The target is a PaaI family thioesterase from an Acidobacteriota bacterium, possibly a single domain of the protein.

Target sequence: MPTPTQQHLEKCREREHPGCVACSPGKIPGLGLEFAVCDDGGVQAAFQCARIYQGYPGLLHGGVSSMLLDAAMANCLFAHDISALTARMILRYQLPVEIDQAATVRAWLREYEPPLYVLEAELEQNGRVLVRASGKFIDREQ

Starting antibody Fv, numbered sequentially along each chain: VH: EVQLQESGPSLVKPSQTLSLTCSVTGDSITFGQVSWIRKFPGNKLEYMGYILQNGRTYYHPSLKSRISITRDTSKNQYYLQLNSVTTEDTATYYCARQFNGYWGQGTSVTVSS VL: DIVLTQSPATLSVTPGDSVSLSCRASQSVDDDLHWYQQKSHESPRLLIKYASIRHSGIPSRFSGSGSGTDFTLSINSVETEDFGMYFCQQRLDDPETFGGGTKLEIK

Folding the sequences together gives this model.
């Protein structure tokens, strides 16, 4: 398993996601996520839950939550120099995510066995986990 | 190649604490994870819990009051601690990275007076 | 807890026979159903992951099929080293659970 590094993440993201709606700030208007590799090998990013992303009044759209979590898991794979496609994602919406506040999205590798990978992710606000995800990913290239 | 090996006492008295070590070779555990599984007499397998690379743990609900799973990355080891054991805890204990198919050889533990 | 029911409990066959082992889940586990072989005094050996994906180094006579609640492990032309216990495991929902096993024995 390649060691997860910020250098791997940035290089792999630029190669694989040059125009990503979630994680290509400065290239395309979108969520503006900038992921950092943590000491434990997971990744995280801050996200400002601006009003333009609301679903129900005052609440972040559930689809935006799913994009944050998918992007976190994909960027965790980039940190390991892995290019993979989402094959399955399971979300558990435990509590509503509030607008006009920052949120943190985190992801980490659960299972590593090329060409298959399992990742987990969480969306947190004010120290509470609000949405959880599990994702199965399959290698994009040979 | 990654290898896992369980070690610890083969006999523990009731009410004592069972402490087992899983030693990992061939890879650093800094970014890894492990599960603990036990097999009772009669070939029943029970999933006990896991620890992830970020230190998060999951414990089977029936064990959550007595179980602790920890690690020491500097020694490349995982640990299982099971408190207040009874004869019903007699089993072969395995550490594993199940998805990769890496299982230790197992260590047989008998709980008896 | 998701209960996995394996059948038959024991299957007696002659080497060269082809066999199918069943695992039924009490609720859908999608494709998160995995098969292990365990011989006496050995650790479990991963055979099939995610219902149908053969683990590295596993002979092609082993194959898996199914999704949801009904799963099958097939062994085409059983060899003498194949006798032993076979377990299914689900990993979709916590706690992860195992089936009670099928013993494959010589007739």
């Amino acid at each position: 398993m390649p060691t997860p590094t910020q250098q791997h993440l940035e290089k792999c993201r630029e190669r694989e996601h040059p125009g990503c709606v979630a994680c290509s700030p400065g290239k395309i208007p979108g969520l503006g996520l900038e992921f950092a590799v943590c000491d434990d090998g997971g990744v995280q990013a801050a996200f400002q839950c601006a009003r333009i992303y609301q679903g129900y009044p005052g609440l972040l759209h559930g689809g935006v939550s799913s994009m944050l979590l998918d992007a976190a898991m994909a960027n965790c794979l980039f940190a390991h120099d892995i290019s993979a496609l989402t094959a399955r994602m399971i979300l558990r919406y435990q509590l509503p995510v509030e607008i006009d506040q920052a949120a943190t999205v985190r992801a980490w590798l659960r299972e590593y066995e090329p060409p298959l990978y399992v990742l987990e992710a969480e969306l947190e606000q004010n120290g509470r986990v609000l949405v959880r995800a599990s994702g199965k990913f399959i290698d994009r290239e040979q | 190649e990654v290898q896992l090996q369980e070690s610890g006492p083969s006999l523990v008295k009731p009410s004592q604490t069972l402490s087992l070590t899983c030693s990992v070779t061939g890879d650093s555990i800094t970014f890894g994870q492990v599960s603990w599984i036990r097999k009772f007499p009669g070939n029943k397998l029970e999933y006990m819990g896991y620890i992830l690379q970020n230190g998060r743990t999951y414990y089977h609900p029936s064990l959550k009051s007595r179980i602790s799973i920890t690690r020491d990355t500097s020694k490349n080891q995982y640990y299982l601690q099971l408190n207040s054991v009874t004869t019903e805890d007699t089993a072969t204990y395995y550490c594993a990275r199940q998805f990769n198919g890496y299982w230790g050889q197992g260590t047989s533990v008998t709980v008896s007076s | 807890d998701i209960v996995l029911t394996q059948s038959p409990a024991t299957l007696s066959v002659t080497p060269g026979d082809s066999v199918s082992l069943s695992c039924r889940a009490s609720q859908s586990v999608d494709d998160d159903l995995h098969w292990y072989q365990q011989k006496s005094h050995e650790s479990p050996r991963l055979l099939i992951k995610y219902a149908s994906i053969r683990h590295s180094g596993i002979p092609s006579r082993f194959s898996g099929s199914g999704s949801g609640t009904d799963f099958t492990l097939s062994i085409n032309s059983v060899e003498t080293e194949d006798f032993g216990m076979y377990f299914c495991q689900q990993r979709l929902d916590d706690p992860e659970t195992f089936g009670g096993g099928t013993k494959l024995e010589i007739k």

All structures and outcomes here are computed predictions, not experimental measurements.

The first trial combines VH F31Y and VH N54G. F31 rests against target T3, P4, D40 and G41, and N54 also touches D40. The variant ranks worse than the starting design, which remains the incumbent. It cannot be placed reliably on the target, so contacts offer no explanation.

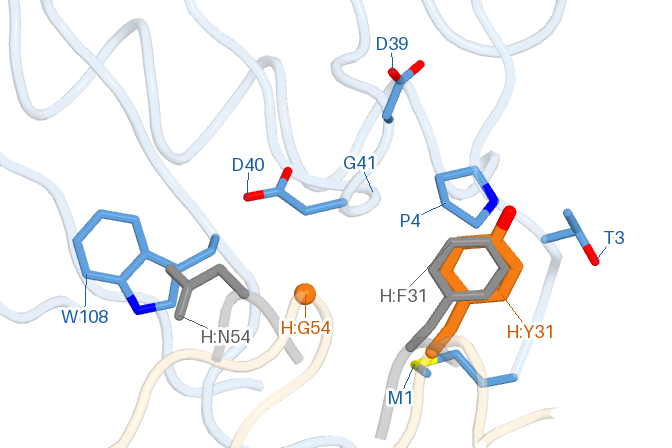
VH F31Y and N54G near target P4, D40 and G41, with old side chains in gray, new ones in orange and target residues in blue. Throughout, dashed lines are the polar contacts of just the one model drawn; some don't hold up in repeat predictions, and the text doesn't count them.

Trial 2 makes VH F31L, VH N100I, VL D32K and VL I53Q. Besides the F31 contacts, it affects hydrogen bonds from N100 to target E113 and the Y112 backbone, and a salt bridge from D32 to target R88. I53 has no steady partner. Predicted affinity is far lower, and the binding mode is uncertain. Lysine could repel R88 and isoleucine lacks a hydrogen-bonding side chain, but neither effect is isolated.

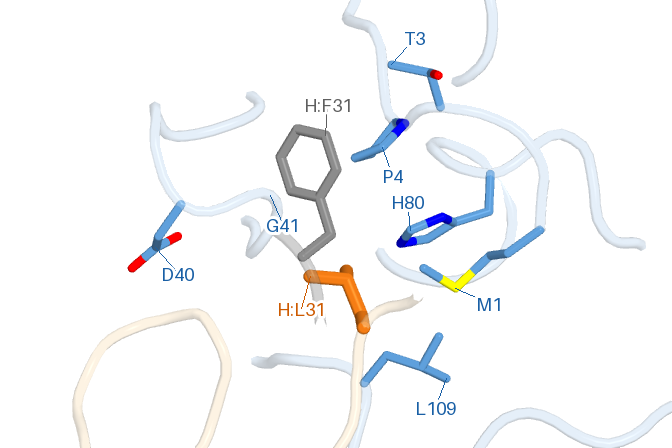
VH F31L, overlaid on the incumbent's pose, near target P4, D40 and G41.

Trial 3 pairs VH Q33H with VL D30N. Q33 lies against target R110 and hydrogen-bonds to its side chain and backbone, while D30 forms a salt bridge with target R88. The pair is predicted to be strongly deleterious, leaving no dependable model of the complex. A rigid ring may fit poorly beside R110, and asparagine gives up the charge that complements R88.

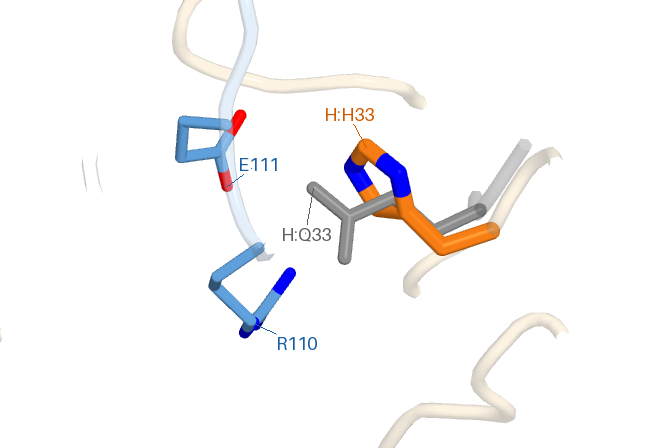
VH Q33H beside target R110 and E111.

Trial 4 introduces VH N54I and VH R56E. N54 touches target D40, while R56 lies against target W108 and pairs with E122, close to the like-charged R132. The variant scores far below the incumbent. Its orientation is unresolved, but placing a carboxylate opposite E122 plausibly turns attraction into repulsion.

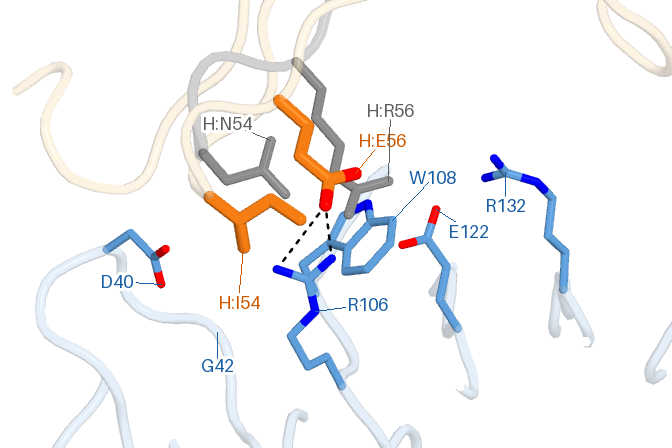
VH R56E and N54I near target D40, W108, E122 and R132.

Trial 5 combines VH N54Y with VL K49I, I53D and E96F. N54 contacts target D40, K49 and E96 form salt bridges with target E113 and R110 respectively, and I53 makes no lasting contact. This design comes out far behind in the prediction, without a trustworthy placement. Lost charge pairing or added bulk near D40 could be responsible.

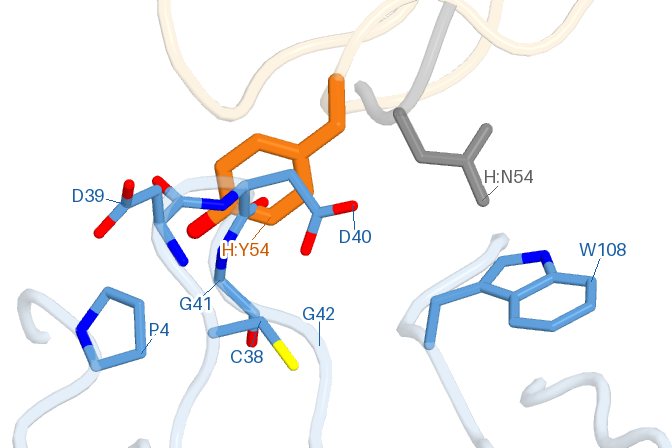
VH N54Y, overlaid on the incumbent's pose, near target D40, G41 and W108.

Trial 6 makes VH Q33A and VL H55Q, replacing the glutamine that hydrogen-bonds to target R110 and a histidine that only grazes target E113. The variant ranks better and becomes the incumbent. A33 makes a backbone-to-backbone hydrogen bond with R110, and Q55 stays at the margin. Elsewhere, VH Y50 gains a hydrogen bond to target E120 and VL L92 meets target I90. VH F31 trades target D40 and G41 for M1, and VH R56 moves clear of target R132. The small alanine may let the main chains settle together, although its effect cannot be separated from that of H55Q.

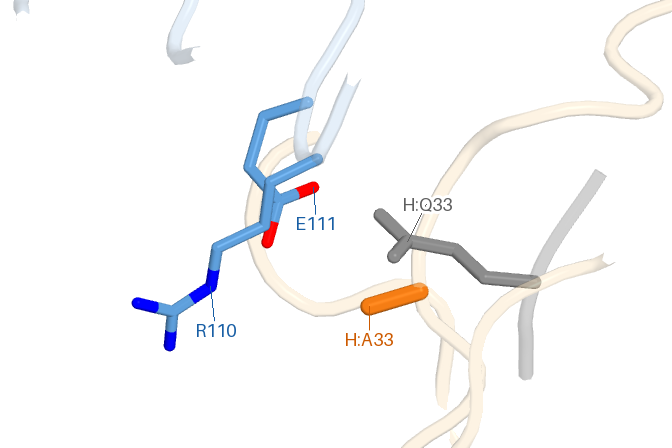
VH Q33A beside target R110 and E111.

Trial 7 tests VH F99S with VL Y50Q. F99 covers target E111, Y112, E113, L116 and V118, and VL Y50 leans on target L116 and K136. Predicted affinity is lower, so the incumbent stands. S99 reaches only E111, while Q50 keeps its L116 contact and hydrogen-bonds to K136. That bond apparently does not compensate for the loss of aromatic cover over the hydrophobic L116 and V118.

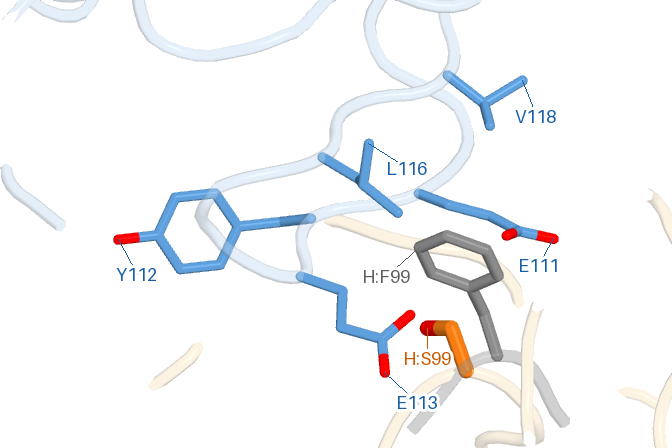
VH F99S against target E111, Y112, E113, L116 and V118.

Trial 8 combines VH F31L and VH F99Y. In the incumbent, F31 touches target M1, P4, H80 and L109, and F99 spans the patch from target E111 to V118. These conservative mutations are predicted to be strongly deleterious together, and the model finds no convincing complex. The added hydroxyl may be hard to accommodate at 99, or leucine may fill the space at 31 less well than a ring.

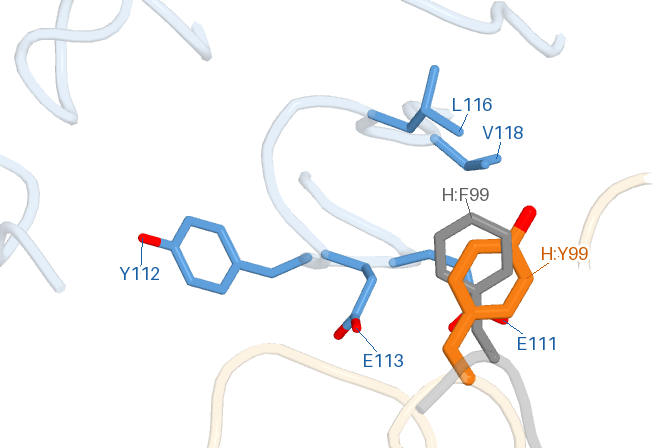
VH F99Y near target E111, E113, L116 and V118.

Trial 9 makes VH F31Y and VH Q98L. F31 has the same contacts, around target M1 and P4, whereas Q98 has no steady ones. The variant scores above the incumbent and replaces it. Y31 retains target M1, P4 and H80 but not L109, and L98 remains away from the target, so the contacts do not explain the gain. F31Y was also part of the lower-ranked first trial, which suggests that the accompanying residues matter.

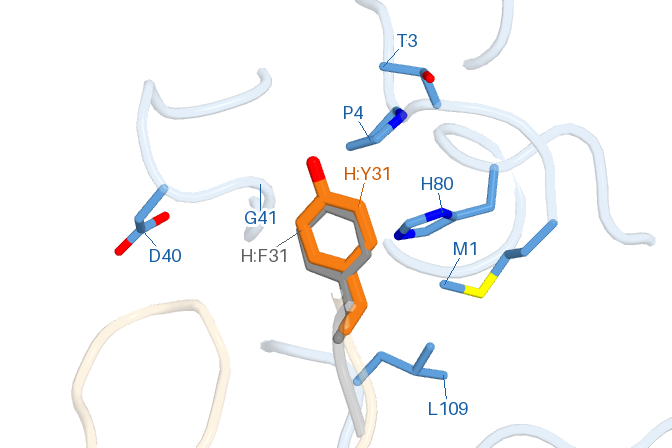
VH F31Y near target M1, P4, H80 and L109.

Trial 10 combines VH Y50H and R56T with VL D32S and Y50F. VH Y50 rests on target R110 and hydrogen-bonds to E120, and R56 contacts target W108 and E122. D32 pairs with target R88, and VL Y50 touches target L116 and K136. The variant ranks far worse, and its position on the target is uncertain. Removing charge partners for both E122 and R88 is a plausible cause, though the tyrosine replacements may contribute.

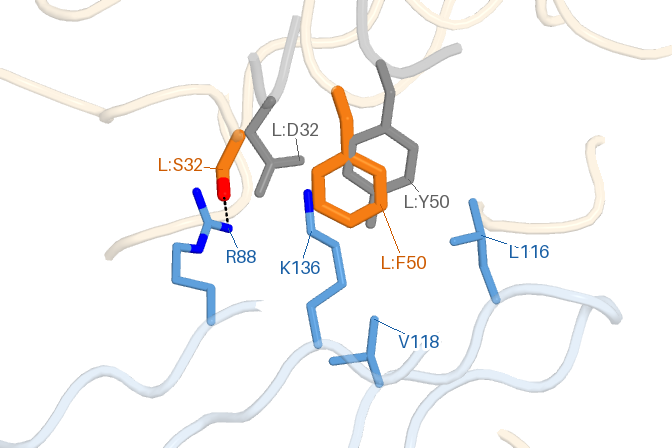
VL Y50F and D32S near target R88, L116, V118 and K136.

Trial 11 introduces VH V34L, N54G and T57I together with VL L33V. Of the old residues, only N54 consistently touches the target, at D40. The design comes out ahead in the prediction and is carried forward. G54 only brushes target D40 and W108, and the other new residues make no steady contact. VH Q53 gains a hydrogen bond to the target L109 backbone, and VH R56 gains a salt bridge with target E120. Meanwhile, VH Y31 loses target H80 and VL E96 loses its bridge to target R110. The mutations may act indirectly by reshaping CDR-H2, but glycine cannot be credited alone, particularly as it also appeared in the first trial.

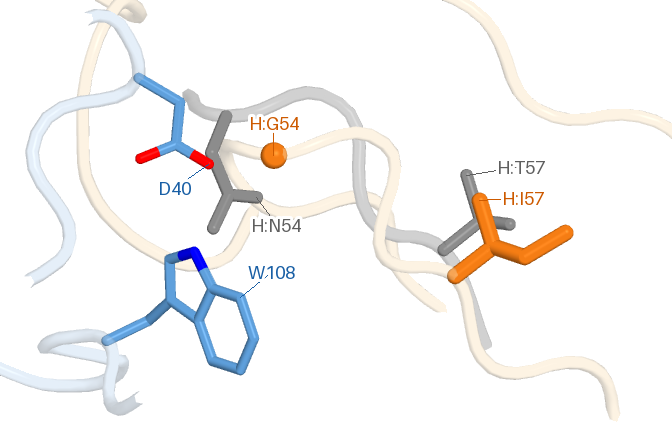
VH N54G and T57I with target D40 and W108.

Trial 12 makes VH L52F and F99V with VL R91F and D93M. L52 touches target R110, and F99 covers target E111, E113, L116 and V118. R91 pairs with target E111 despite lying near R110, and D93 pairs with target R92. Predicted affinity is much lower. F52 adds contact with target E120, but V99 no longer reaches L116 or V118, and F91 and M93 merely skim target R110 and R92 respectively. VH Y50 and R56 lose their polar links to E120, and VL D31 loses its bridge to target R88. New contacts from VH Y31 to target H80 and VH Q53 to target G41 seem insufficient to offset the lost charge pairs and hydrophobic cover.

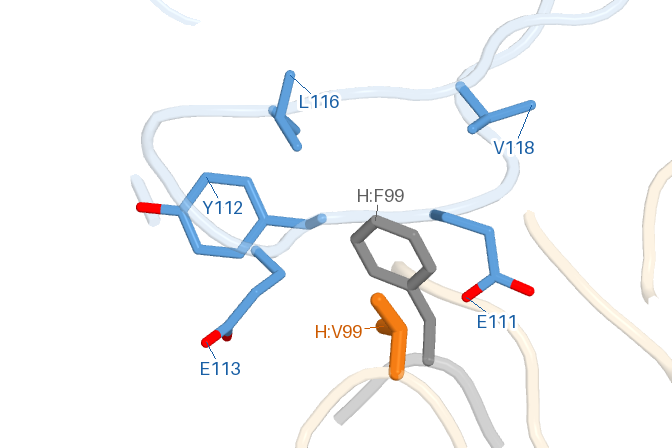
VH F99V near target E111, E113, L116 and V118.

Trial 13 pairs VH R56M with VH N100R. R56 now bridges to target E120 and E122 while lying against W108 and near R132, and N100 hydrogen-bonds to target E113 and the Y112 backbone. The variant scores far below the incumbent. M56 still touches W108, E120 and E122 but cannot form salt bridges, and R100 makes only glancing contact with Y112 and E113. VL E96 regains its bridge to target R110. Filling the space at 56 is probably not enough without the charge, and arginine at 100 appears too long to reproduce asparagine's hydrogen bonds.

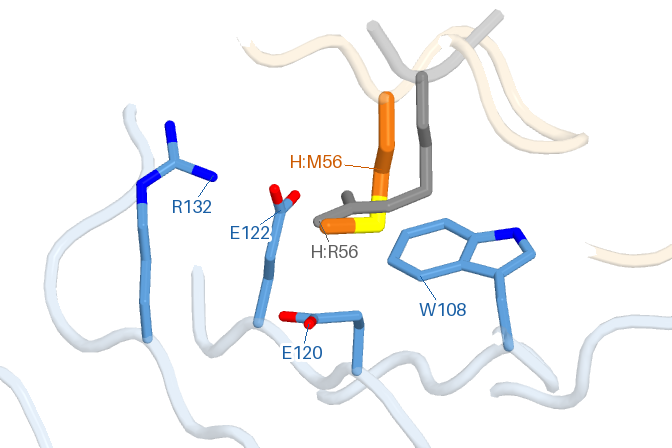
VH R56M against target W108, E120, E122 and R132.

Trial 14 makes VL Q55Y and VL D93Y. Q55 is at the fringe of target E113, and D93 forms a salt bridge with target R92. The pair is predicted to be strongly deleterious. Y55 remains peripheral, while Y93 loses R92 and only grazes target I90. The missing salt bridge is the likelier cause, consistent with the D93M-containing variant, although neither trial isolates this position.

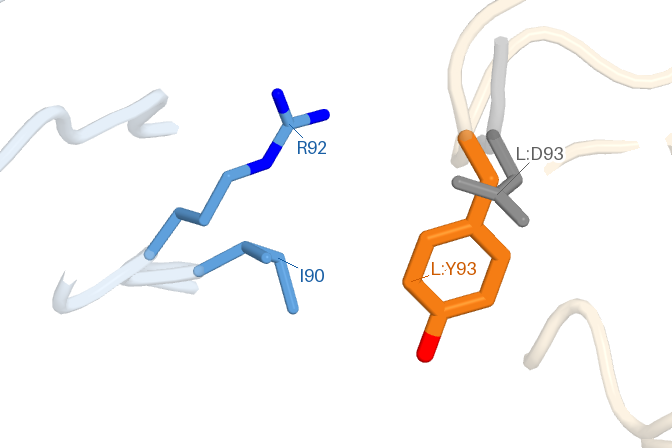
VL D93Y near target I90 and R92.

The best design is the one from trial 11, which ranks far better than the start and has a confidently predicted interface. It carries VH F31Y, Q33A, V34L, N54G, T57I and Q98L, with VL L33V and H55Q.

Final sequence: VH: EVQLQESGPSLVKPSQTLSLTCSVTGDSITYGALSWIRKFPGNKLEYMGYILQGGRIYYHPSLKSRISITRDTSKNQYYLQLNSVTTEDTATYYCARLFNGYWGQGTSVTVSS VL: DIVLTQSPATLSVTPGDSVSLSCRASQSVDDDVHWYQQKSHESPRLLIKYASIRQSGIPSRFSGSGSGTDFTLSINSVETEDFGMYFCQQRLDDPETFGGGTKLEIK

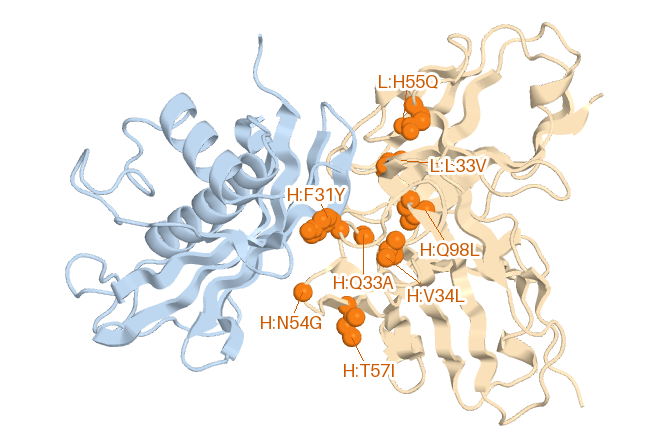
The final complex, with the target in pale blue, the binder in pale orange and side chains that differ from the start as orange spheres.

The predictions favor a binder that matches this target's separate charged patches, though the evidence for each position comes from combined mutations. Acidic residues at VL 30, 31 and 32 face target R88, with D31 also reaching K136, and VL D93 faces target R92. Arginines at VH 56 and VL 91 complement target E120/E122 and E111 respectively. Among the uncharged positions, the models favor phenylalanine at VH 99 and tyrosine at VL 50 around target L116, an aromatic ring at VH 31 against the target's N-terminus, and leucine at VL 92 against target I90. A small residue at VH 33 accompanies backbone pairing with target R110, while VH Y50, Q53 and N100 supply hydrogen bonds to target E120, L109 and Y112/E113 respectively. The predictions disfavor neutralizing or reversing the paired charges at VH 56 and VL 30, 32, 91 and 93, shrinking or hydroxylating VH F99, replacing VH N100, and adding bulk at VH 33 or 54.